Reshaping a two-helix minibinder against CapF

A histidine sits beside a tyrosine on a strand-rich surface, a pair able to offer both ring contacts and hydrogen bonds. They belong to our target, a bacterial protein containing the C-terminal domain of the capsular polysaccharide assembling protein CapF. The binder is a minibinder of 82 residues that lays two helices across this surface. Every structure and binding effect described here is computed, and none is measured.

The target sequence: MSEVEFLDISGETREDPRGFVFFPWQEGVQEPQDLLRTFHLVSIAPGQVRGNHLHPGHRECLFPFHGAGVLIWETPTGEAQERLLTGKRTLVRIPPGIAHALKNPGPEILYVLAWRERAGDSSAPETVPHPLGGGD

The starting binder: SEEELEEAEAEALARFQRTMRAFLLEMQGVKLGYLARVAAAGGPSEELEERHLDDLIEVADAYTPALHRDYRELQEARARRR

A model of the two together, with the target as the first chain:
């Protein structure tokens, strides 16, 4: 039993009030083996937040390349942290299991190139929701 | 006509996706180049990281105007259909 599979390589663009997310390939039946399959573009409109999750089996890499961002994350002991990302010379690497979110303080749209790197072996879910505080 | 507006939106989306794909392919090249240099050097270094960031910035600067233009045109085409 074998089926011919045709992958749509045109990608998918998803839009909502937060902006757009573009994945250049849709997931096929095989596990991704190629760095390119995890590359995606994200936009975040002023005042909006994306993320509020962690990735148990992957390191997530973020390269903000237009606009400003505030990275919010929790240490392994649960302490909230944040950092303003305003320079172009920043590459963010978030270890597996670290909950994070990215906020656009404005006034311009924030563009981010994102990709994931395996952190060894993992059969864990790719993404686990994890709200990063509602207290402020 | 409605048909003309639908075609305009489809064209704007296709153009935006072409720009996004070209950008991502260039970025893949940058990342693969960095990984090859790290492997050849036996590990990462501050110098290799600075080169990597310079390359990322160069590609981002080259594509940001087109990404802005194509996305704005898509938003406008969609607004005309509402």
């Amino acid at each position: 039993m074998s089926e011919v599979e045709f992958l749509d390589i045109s990608g998918e663009t998803r839009e909502d009030p937060r902006g757009f997310v573009f994945f250049p390939w849709q997931e096929g039946v095989q596990e991704p083996q190629d760095l390119l399959r995890t590359f995606h573009l994200v936009s975040i409109a002023p005042g909006q937040v994306r993320g509020n999750h962690l990735h148990p089996g992957h390191r997530e890499c973020l390269f903000p390349f237009h606009g400003a961002g505030v990275l919010i994350w929790e240490t392994p002991t649960g302490e909230a942290q944040e950092r303003l990302l305003t320079g172009k010379r920043t590459l963010v690497r978030i270890p597996p299991g670290i909950a994070h979110a990215l906020k656009n303080p404005g006034p311009e749209i924030l563009y981010v190139l994102a990709w994931r790197e395996r952190a060894g072996d993992s059969s864990a879910p790719e993404t686990v929701p994890h709200p990063l505080g509602g207290g402020d | 006509s409605e048909e003309e507006l639908e075609e305009a939106e489809a064209e704007a989306l296709a153009r935006f996706q072409r720009t996004m794909r070209a950008f991502l392919l260039e970025m893949q090249g940058v990342k693969l180049g960095y990984l090859a240099r790290v492997a050849a050097a036996g590990g990462p270094s501050e110098e290799l990281e600075e080169r990597h960031l310079d390359d990322l910035i160069e590609v981002a600067d080259a594509y940001t105007p087109a990404l802005h233009r194509d996305y704005r045109e898509l938003q406008e085409a969609r607004a005309r259909r509402r």

In the starting model, the binder's first helix runs over the target's F20, F22, L41 and F39. The second crosses the target's F63 and F65 and reaches that histidine and tyrosine, H66 and Y111. Each step mutates the best design so far, called the template, and is judged against it. Mutated positions always belong to the binder.

Is Q to E at position 17, together with L to R at position 67, a downgrade from the template? Yes, a large predicted downgrade, and the model cannot place the variant reliably. In the template, Q17 hydrogen-bonds to the target's T13 and rests on its F22, while L67 lies against the target's L41 and F65. Both mutations introduce charge beside hydrophobic side chains, which is plausibly costly, but either could be responsible.

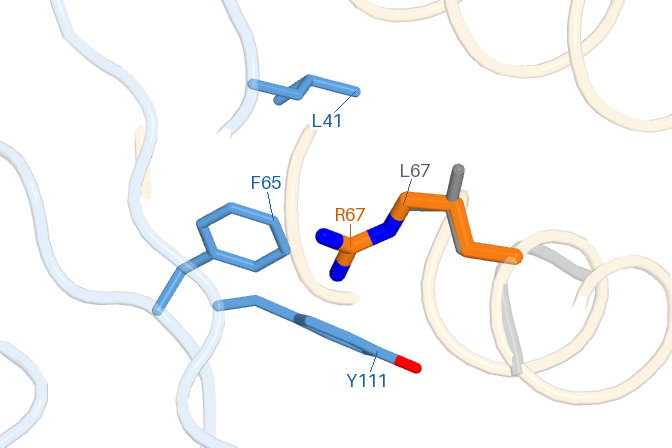
L to R at position 67, overlaid on the template's pose, with the old side chain in gray, the new one in orange and the target's L41, F65 and Y111 in blue. The close-ups each come from a single predicted structure, whose polar contacts are dashed; some don't hold up in repeat predictions, and the text doesn't count them.

What is the effect of Y to N at position 34 with L to A at position 53? Very unfavourable: predicted binding suffers badly. Y34 only grazes the target's R93, and asparagine makes no lasting contact. On the second helix, L53 leans on the target's R89 and L91, whereas alanine just brushes R89. Lost hydrophobic surface is a likely cost, though the mutations are not separated.

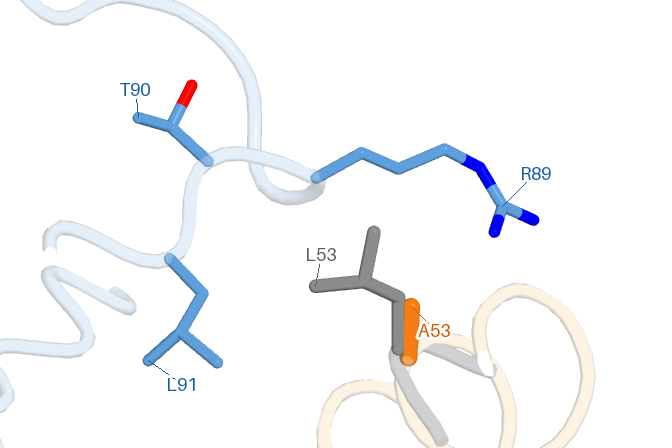
L to A at position 53, near the target's R89, T90 and L91.

Should Q to M at position 28 with H to P at position 68 be avoided? Yes, predicted binding drops steeply, and no dependable complex emerges. The template's Q28 lightly touches the target's L36 and F39, while H68 both nestles against and hydrogen-bonds to the target's H66 and Y111. Proline cannot make those bonds and tends to disrupt helices, making it the likelier suspect.

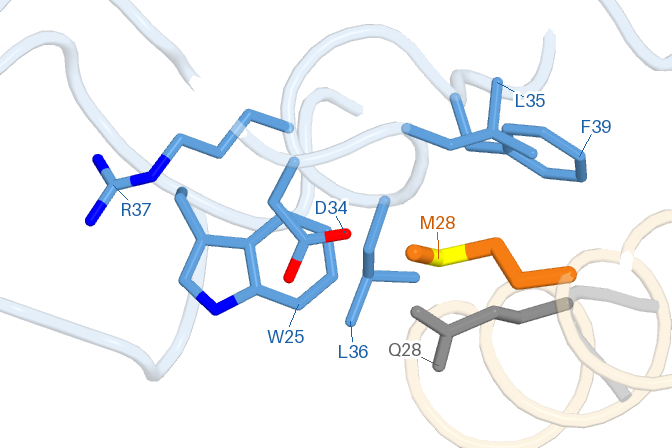
Q to M at position 28, overlaid on the template's pose, near the target's W25, L36 and F39.

Is H to Y at position 68, on its own, a downgrade? Yes, a large one in the prediction, with the binder's placement left uncertain. Tyrosine keeps an aromatic ring, but it is longer and carries its polar group at the far tip. The target's H66 and Y111 seem to need the compact shape and ring nitrogens of histidine.

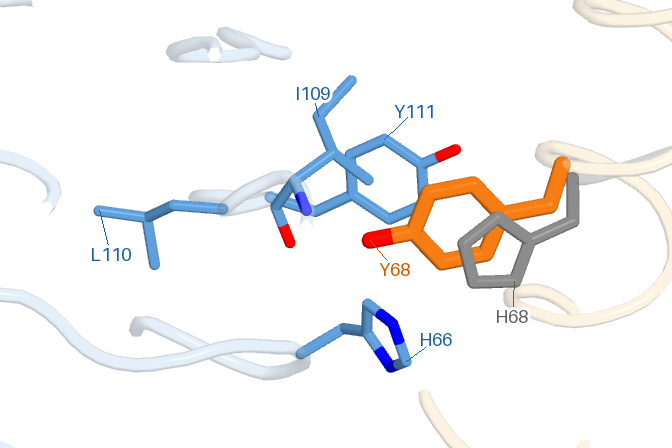
H to Y at position 68, overlaid on the template's pose, near the target's H66, I109 and Y111.

How does D to E at position 61 with H to F at position 68 affect binding? It is predicted to suffer greatly, again without a trustworthy pose. The template's D61 forms a salt bridge with the target's K88, and glutamate keeps the charge on a longer arm. Phenylalanine cannot supply histidine's hydrogen bonds to the target's H66 and Y111. That fits the previous step, although the glutamate may contribute too.

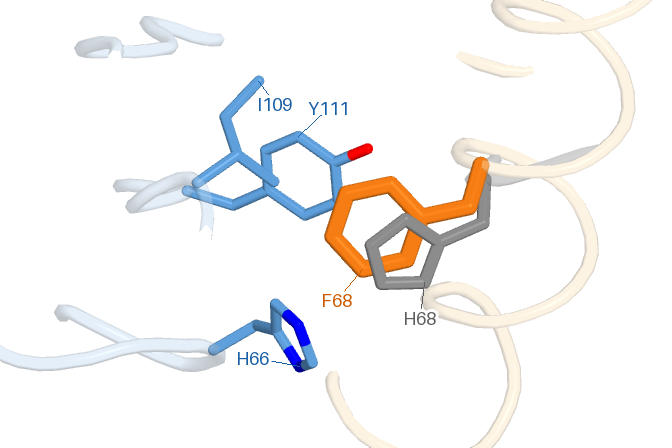
H to F at position 68, overlaid on the template's pose, near the target's H66, I109 and Y111.

Should R to M at position 78 be avoided? Yes, modelled binding falls sharply, and the complex is no longer predicted with confidence. R78, near the end of the second helix, forms a salt bridge with the target's E15 that methionine cannot make. One peripheral contact does not readily explain so large a fall.

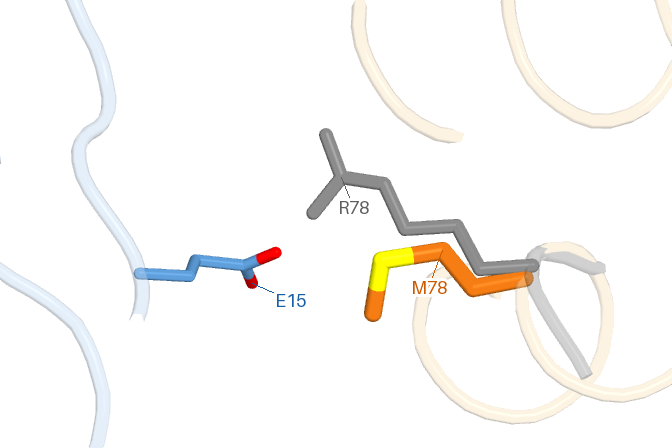
R to M at position 78, overlaid on the template's pose, near the target's E15.

Does A to R at position 22 with M to F at position 27 count as a downgrade? Yes, it is predicted to bind less well. Neither residue at position 22 holds a contact with the target. M27 fits among the target's F39, F63 and L113, and phenylalanine keeps these while reaching its F65. Elsewhere, the binder's T64 and L67 pick up the target's Y111, but its H68 loses the target's H66, hydrogen bond included, and its Q17 leaves the target's F22. The rigid ring may shift the helices, though it is not tested alone.

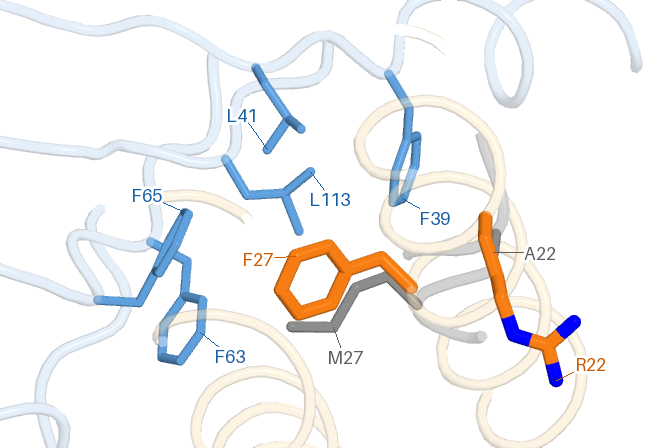
M to F at position 27 and A to R at position 22, with the target's F39, L41, F63, F65 and L113.

What does L to Q at position 24 do to binding? The prediction is strongly unfavourable and offers no reliable pose. L24 sits in the middle of the first helix's contact face, among the target's F22, P24, H40 and L41. A polar amide there would probably give up water without finding good partners in return.

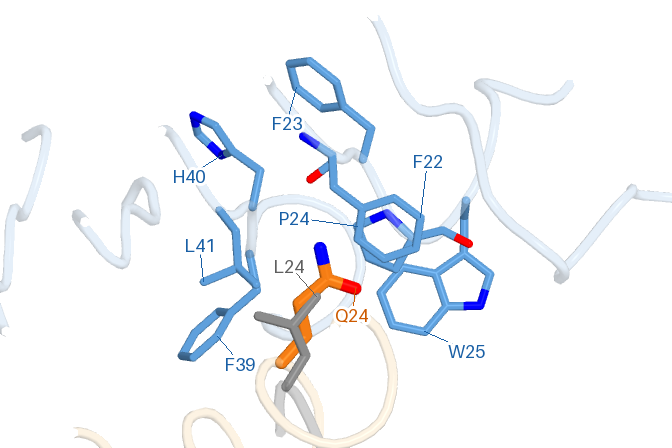
L to Q at position 24, overlaid on the template's pose, among the target's F22, P24, H40 and L41.

Should L to Q at position 35 with H to Y at position 52 be avoided? No, the pair boosts predicted binding, and this variant becomes the template. Position 35 stays clear of the target with either side chain. On the second helix, H52 only skims the target's L91, while tyrosine settles against it. The larger ring may cover that leucine better, and glutamine may suit a spot away from the interface, so the credit belongs to the pair.

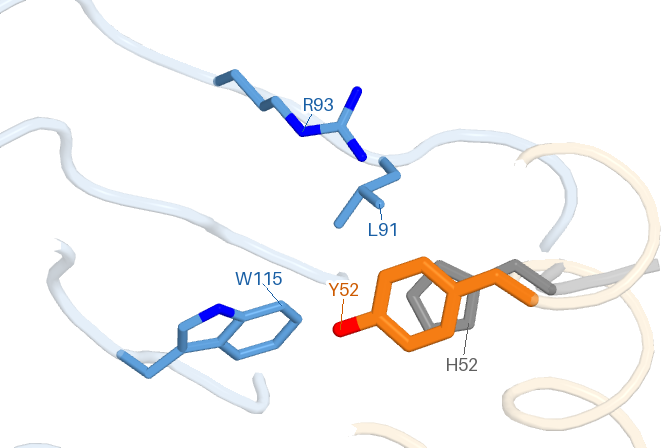
H to Y at position 52, near the target's L91, R93 and W115.

Is K to Y at position 31 a downgrade? No, it is a predicted upgrade, and it joins the template. K31 lies along the target's L35, F39 and W115 and forms a salt bridge with its E117. Tyrosine gives up the bridge and the touch on L35, and lies against the target's L36, F39, W115 and E117. This aromatic corner appears to reward a ring more than a charge. Further along, the binder's R21 gains a salt bridge to the target's E12, and its L24 gains contact with the target's W25 and F39.

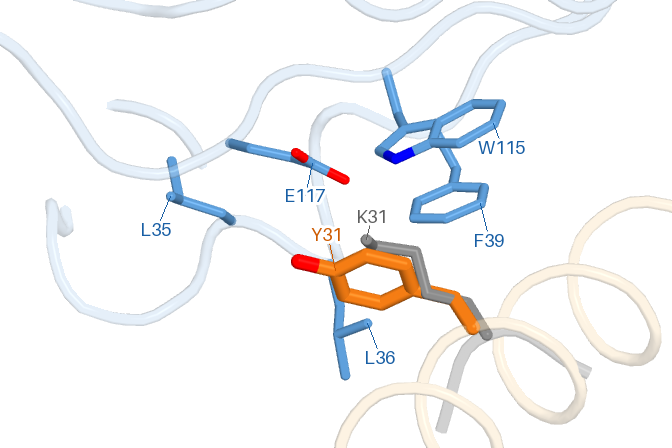
K to Y at position 31, with the target's L35, L36, F39, W115 and E117.

What is the effect of R to L at position 78? Neutral: predicted binding is about the same, and the template keeps its arginine. Leucine loses the salt bridge and only brushes the target's E15, so the bridge looks dispensable, at least in this template. The contacts do not explain why methionine fared so differently in the earlier one.

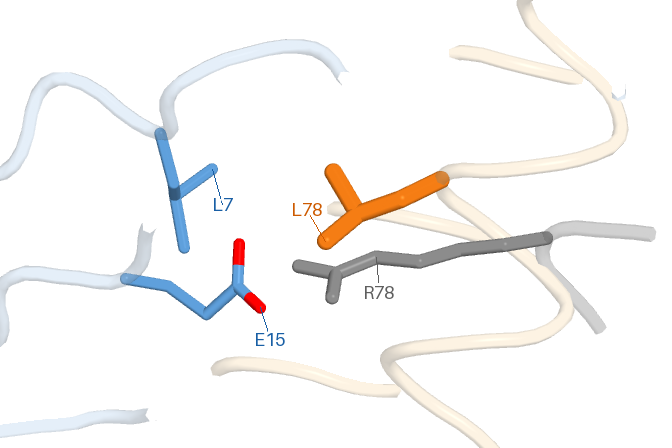
R to L at position 78, near the target's L7 and E15.

Should L to Y at position 32 be avoided? Yes, predicted binding drops. L32 rests on the target's L36, whereas tyrosine makes only glancing contact with the target's L35 and L36. The contacts that the binder's R21 and L24 gained alongside Y31 also disappear. The bigger ring seems to fit this loop poorly and may unsettle the first helix.

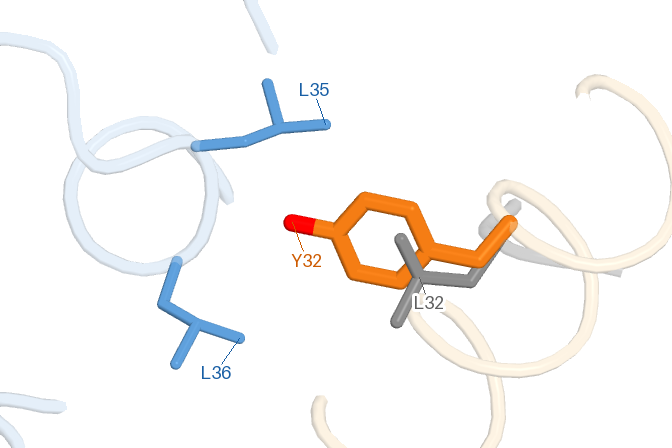
L to Y at position 32, near the target's L35 and L36.

Is L to K at position 25 with L to R at position 67 a downgrade? Yes, a severe predicted downgrade, with no convincing placement. In the template, L25 lies against the target's W25, and L67 against its L41 and F65. Both mutations trade a hydrophobic side chain for a positive one. Arginine at 67 has now featured in two large losses, which makes it suspect, though it had company each time.

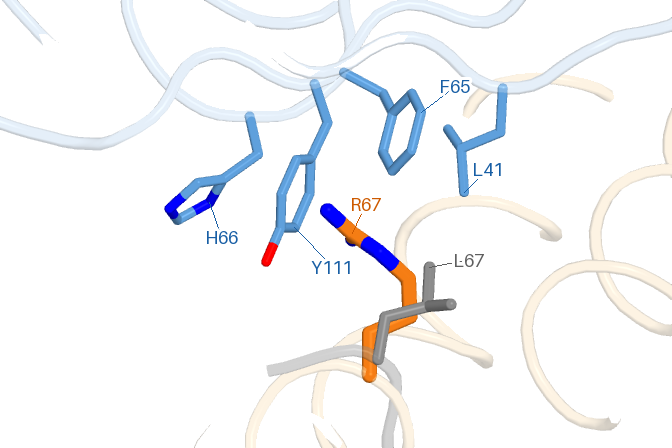
L to R at position 67, overlaid on the template's pose, near the target's L41, F65, H66 and Y111.

How does Y to W at position 34 affect binding? It is expected to be essentially unaltered, and the template stands. Both rings merely graze the target's R93, so the extra bulk apparently finds nothing to grip.

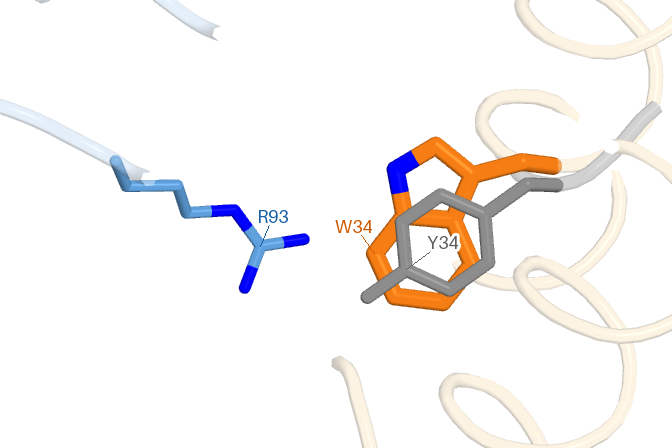
Y to W at position 34, near the target's R93.

Should L to F at position 53 with D to E at position 61 be avoided? Yes, computed binding drops a long way. In this template, L53 contacts the target's F63 and R89, and phenylalanine trades both for its L91. The salt bridge from position 61 to the target's K88 fades to a faint touch. The binder's R21 swaps the target's E12 for S10, hydrogen-bonding to its backbone, and the binder's L24 loses the target's W25 and F39. The larger side chains may push the binder out of register, but their shares are unknown.

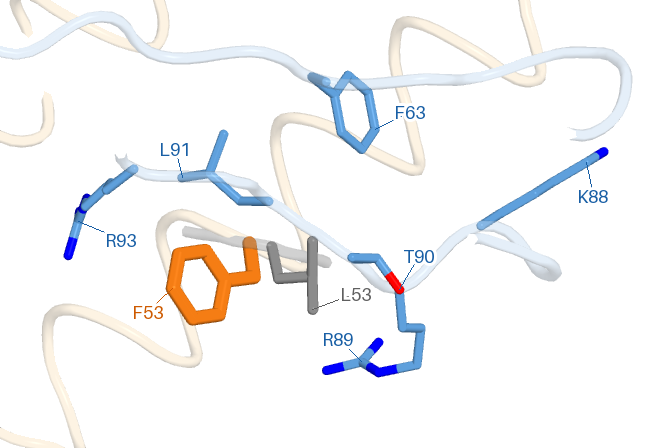
L to F at position 53, with the target's F63, K88, R89 and L91.

Is M to E at position 27 with L to V at position 53 a downgrade? Yes, a large one by prediction, and the binding pose is left unresolved. Glutamate would put a negative charge where M27 sits among the target's F39, F63 and L113. Valine has less reach than L53 toward the target's F63 and R89. Burying the charge is probably the greater cost, though this step cannot confirm it.

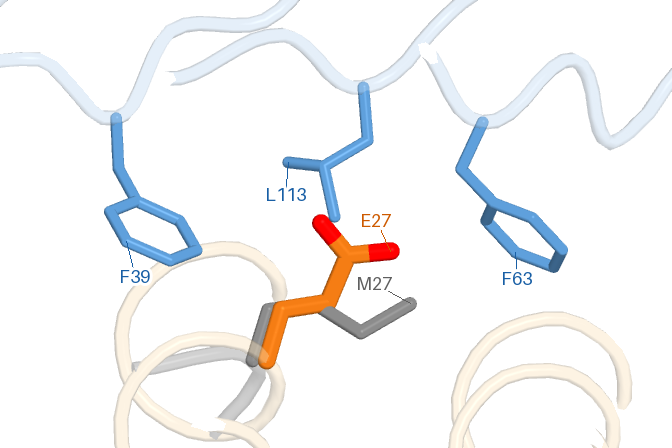
M to E at position 27, overlaid on the template's pose, among the target's F39, F63 and L113.

What is the effect of L to N at position 24 with L to W at position 56? Very unfavourable: predicted binding suffers, and the model finds no secure placement. L24 is by now surrounded by the target's F22, P24, W25, F39 and H40, and asparagine likely suits that setting as poorly as glutamine did. Tryptophan may also crowd the spot where L56 meets the target's F63.

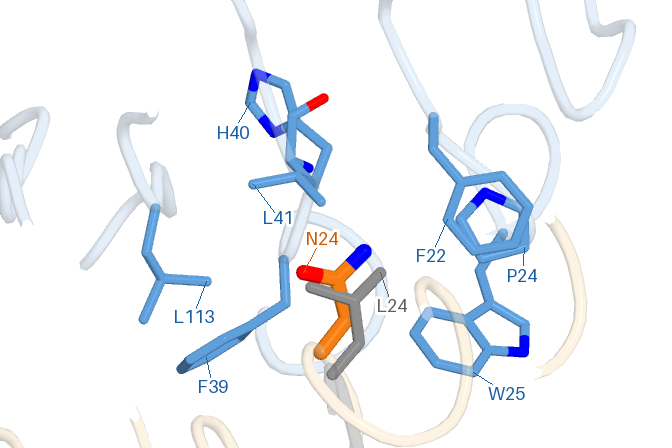
L to N at position 24, overlaid on the template's pose, among the target's F22, P24, W25, F39 and H40.

Should R to K at position 21 with L to I at position 53 be avoided? Not necessarily; the pair is predicted to be neutral, and the template is unchanged. Lysine loses arginine's salt bridge to the target's E12, but keeps contact with its F22 and adds its W25. Isoleucine stays on the target's R89 while losing its F63. Both swaps preserve chemical character, which may be why they are tolerated together.

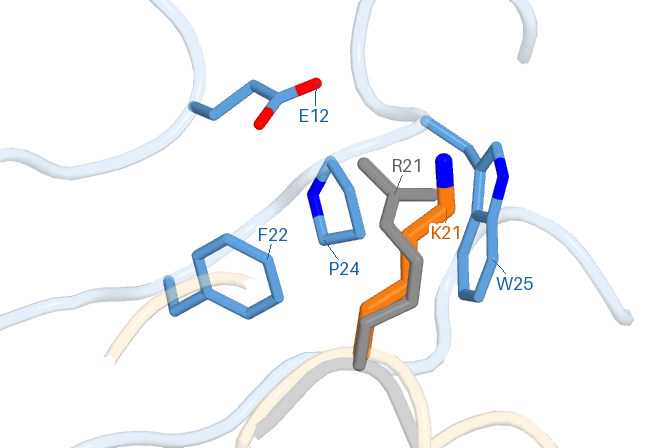
R to K at position 21, with the target's E12, F22, P24 and W25.

The best design overall carries K to Y at position 31, L to Q at position 35 and H to Y at position 52. It is predicted to bind far better than the start, with a confidently modelled interface.

Its sequence: SEEELEEAEAEALARFQRTMRAFLLEMQGVYLGYQARVAAAGGPSEELEERYLDDLIEVADAYTPALHRDYRELQEARARRR

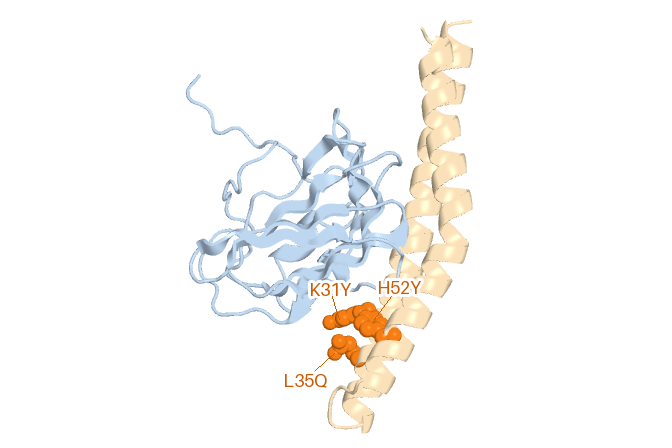
The final complex, with the target in pale blue, the binder in pale orange and the side chains that differ from the start as orange spheres.

For this target, the predictions favour a hydrophobic core with a few well-placed polar partners. The clearest preferences in the binder are leucine at 24 beside the target's F22 and P24, histidine at 68 against its H66 and Y111, tyrosine at 31 against its F39 and W115, and leucine at 32 on its L36. Paired mutations give weaker support for flexible methionine at 27, a leucine-sized side chain at 53, leucine at 67, aspartate at 61 and tyrosine at 52 alongside glutamine at 35. The binder's F16, M20, F23, I57 and Y71 also line the modelled interface but are untested.

The predictions allow more freedom at the rim, where tryptophan at 34, leucine at 78 and lysine at 21 paired with isoleucine at 53 change little, although methionine at 78 fares badly. They argue against polar or charged groups in the hydrophobic core and against replacing the histidine at 68. They also favour larger rings only where these find a surface to lie on without disturbing the binder's other contacts.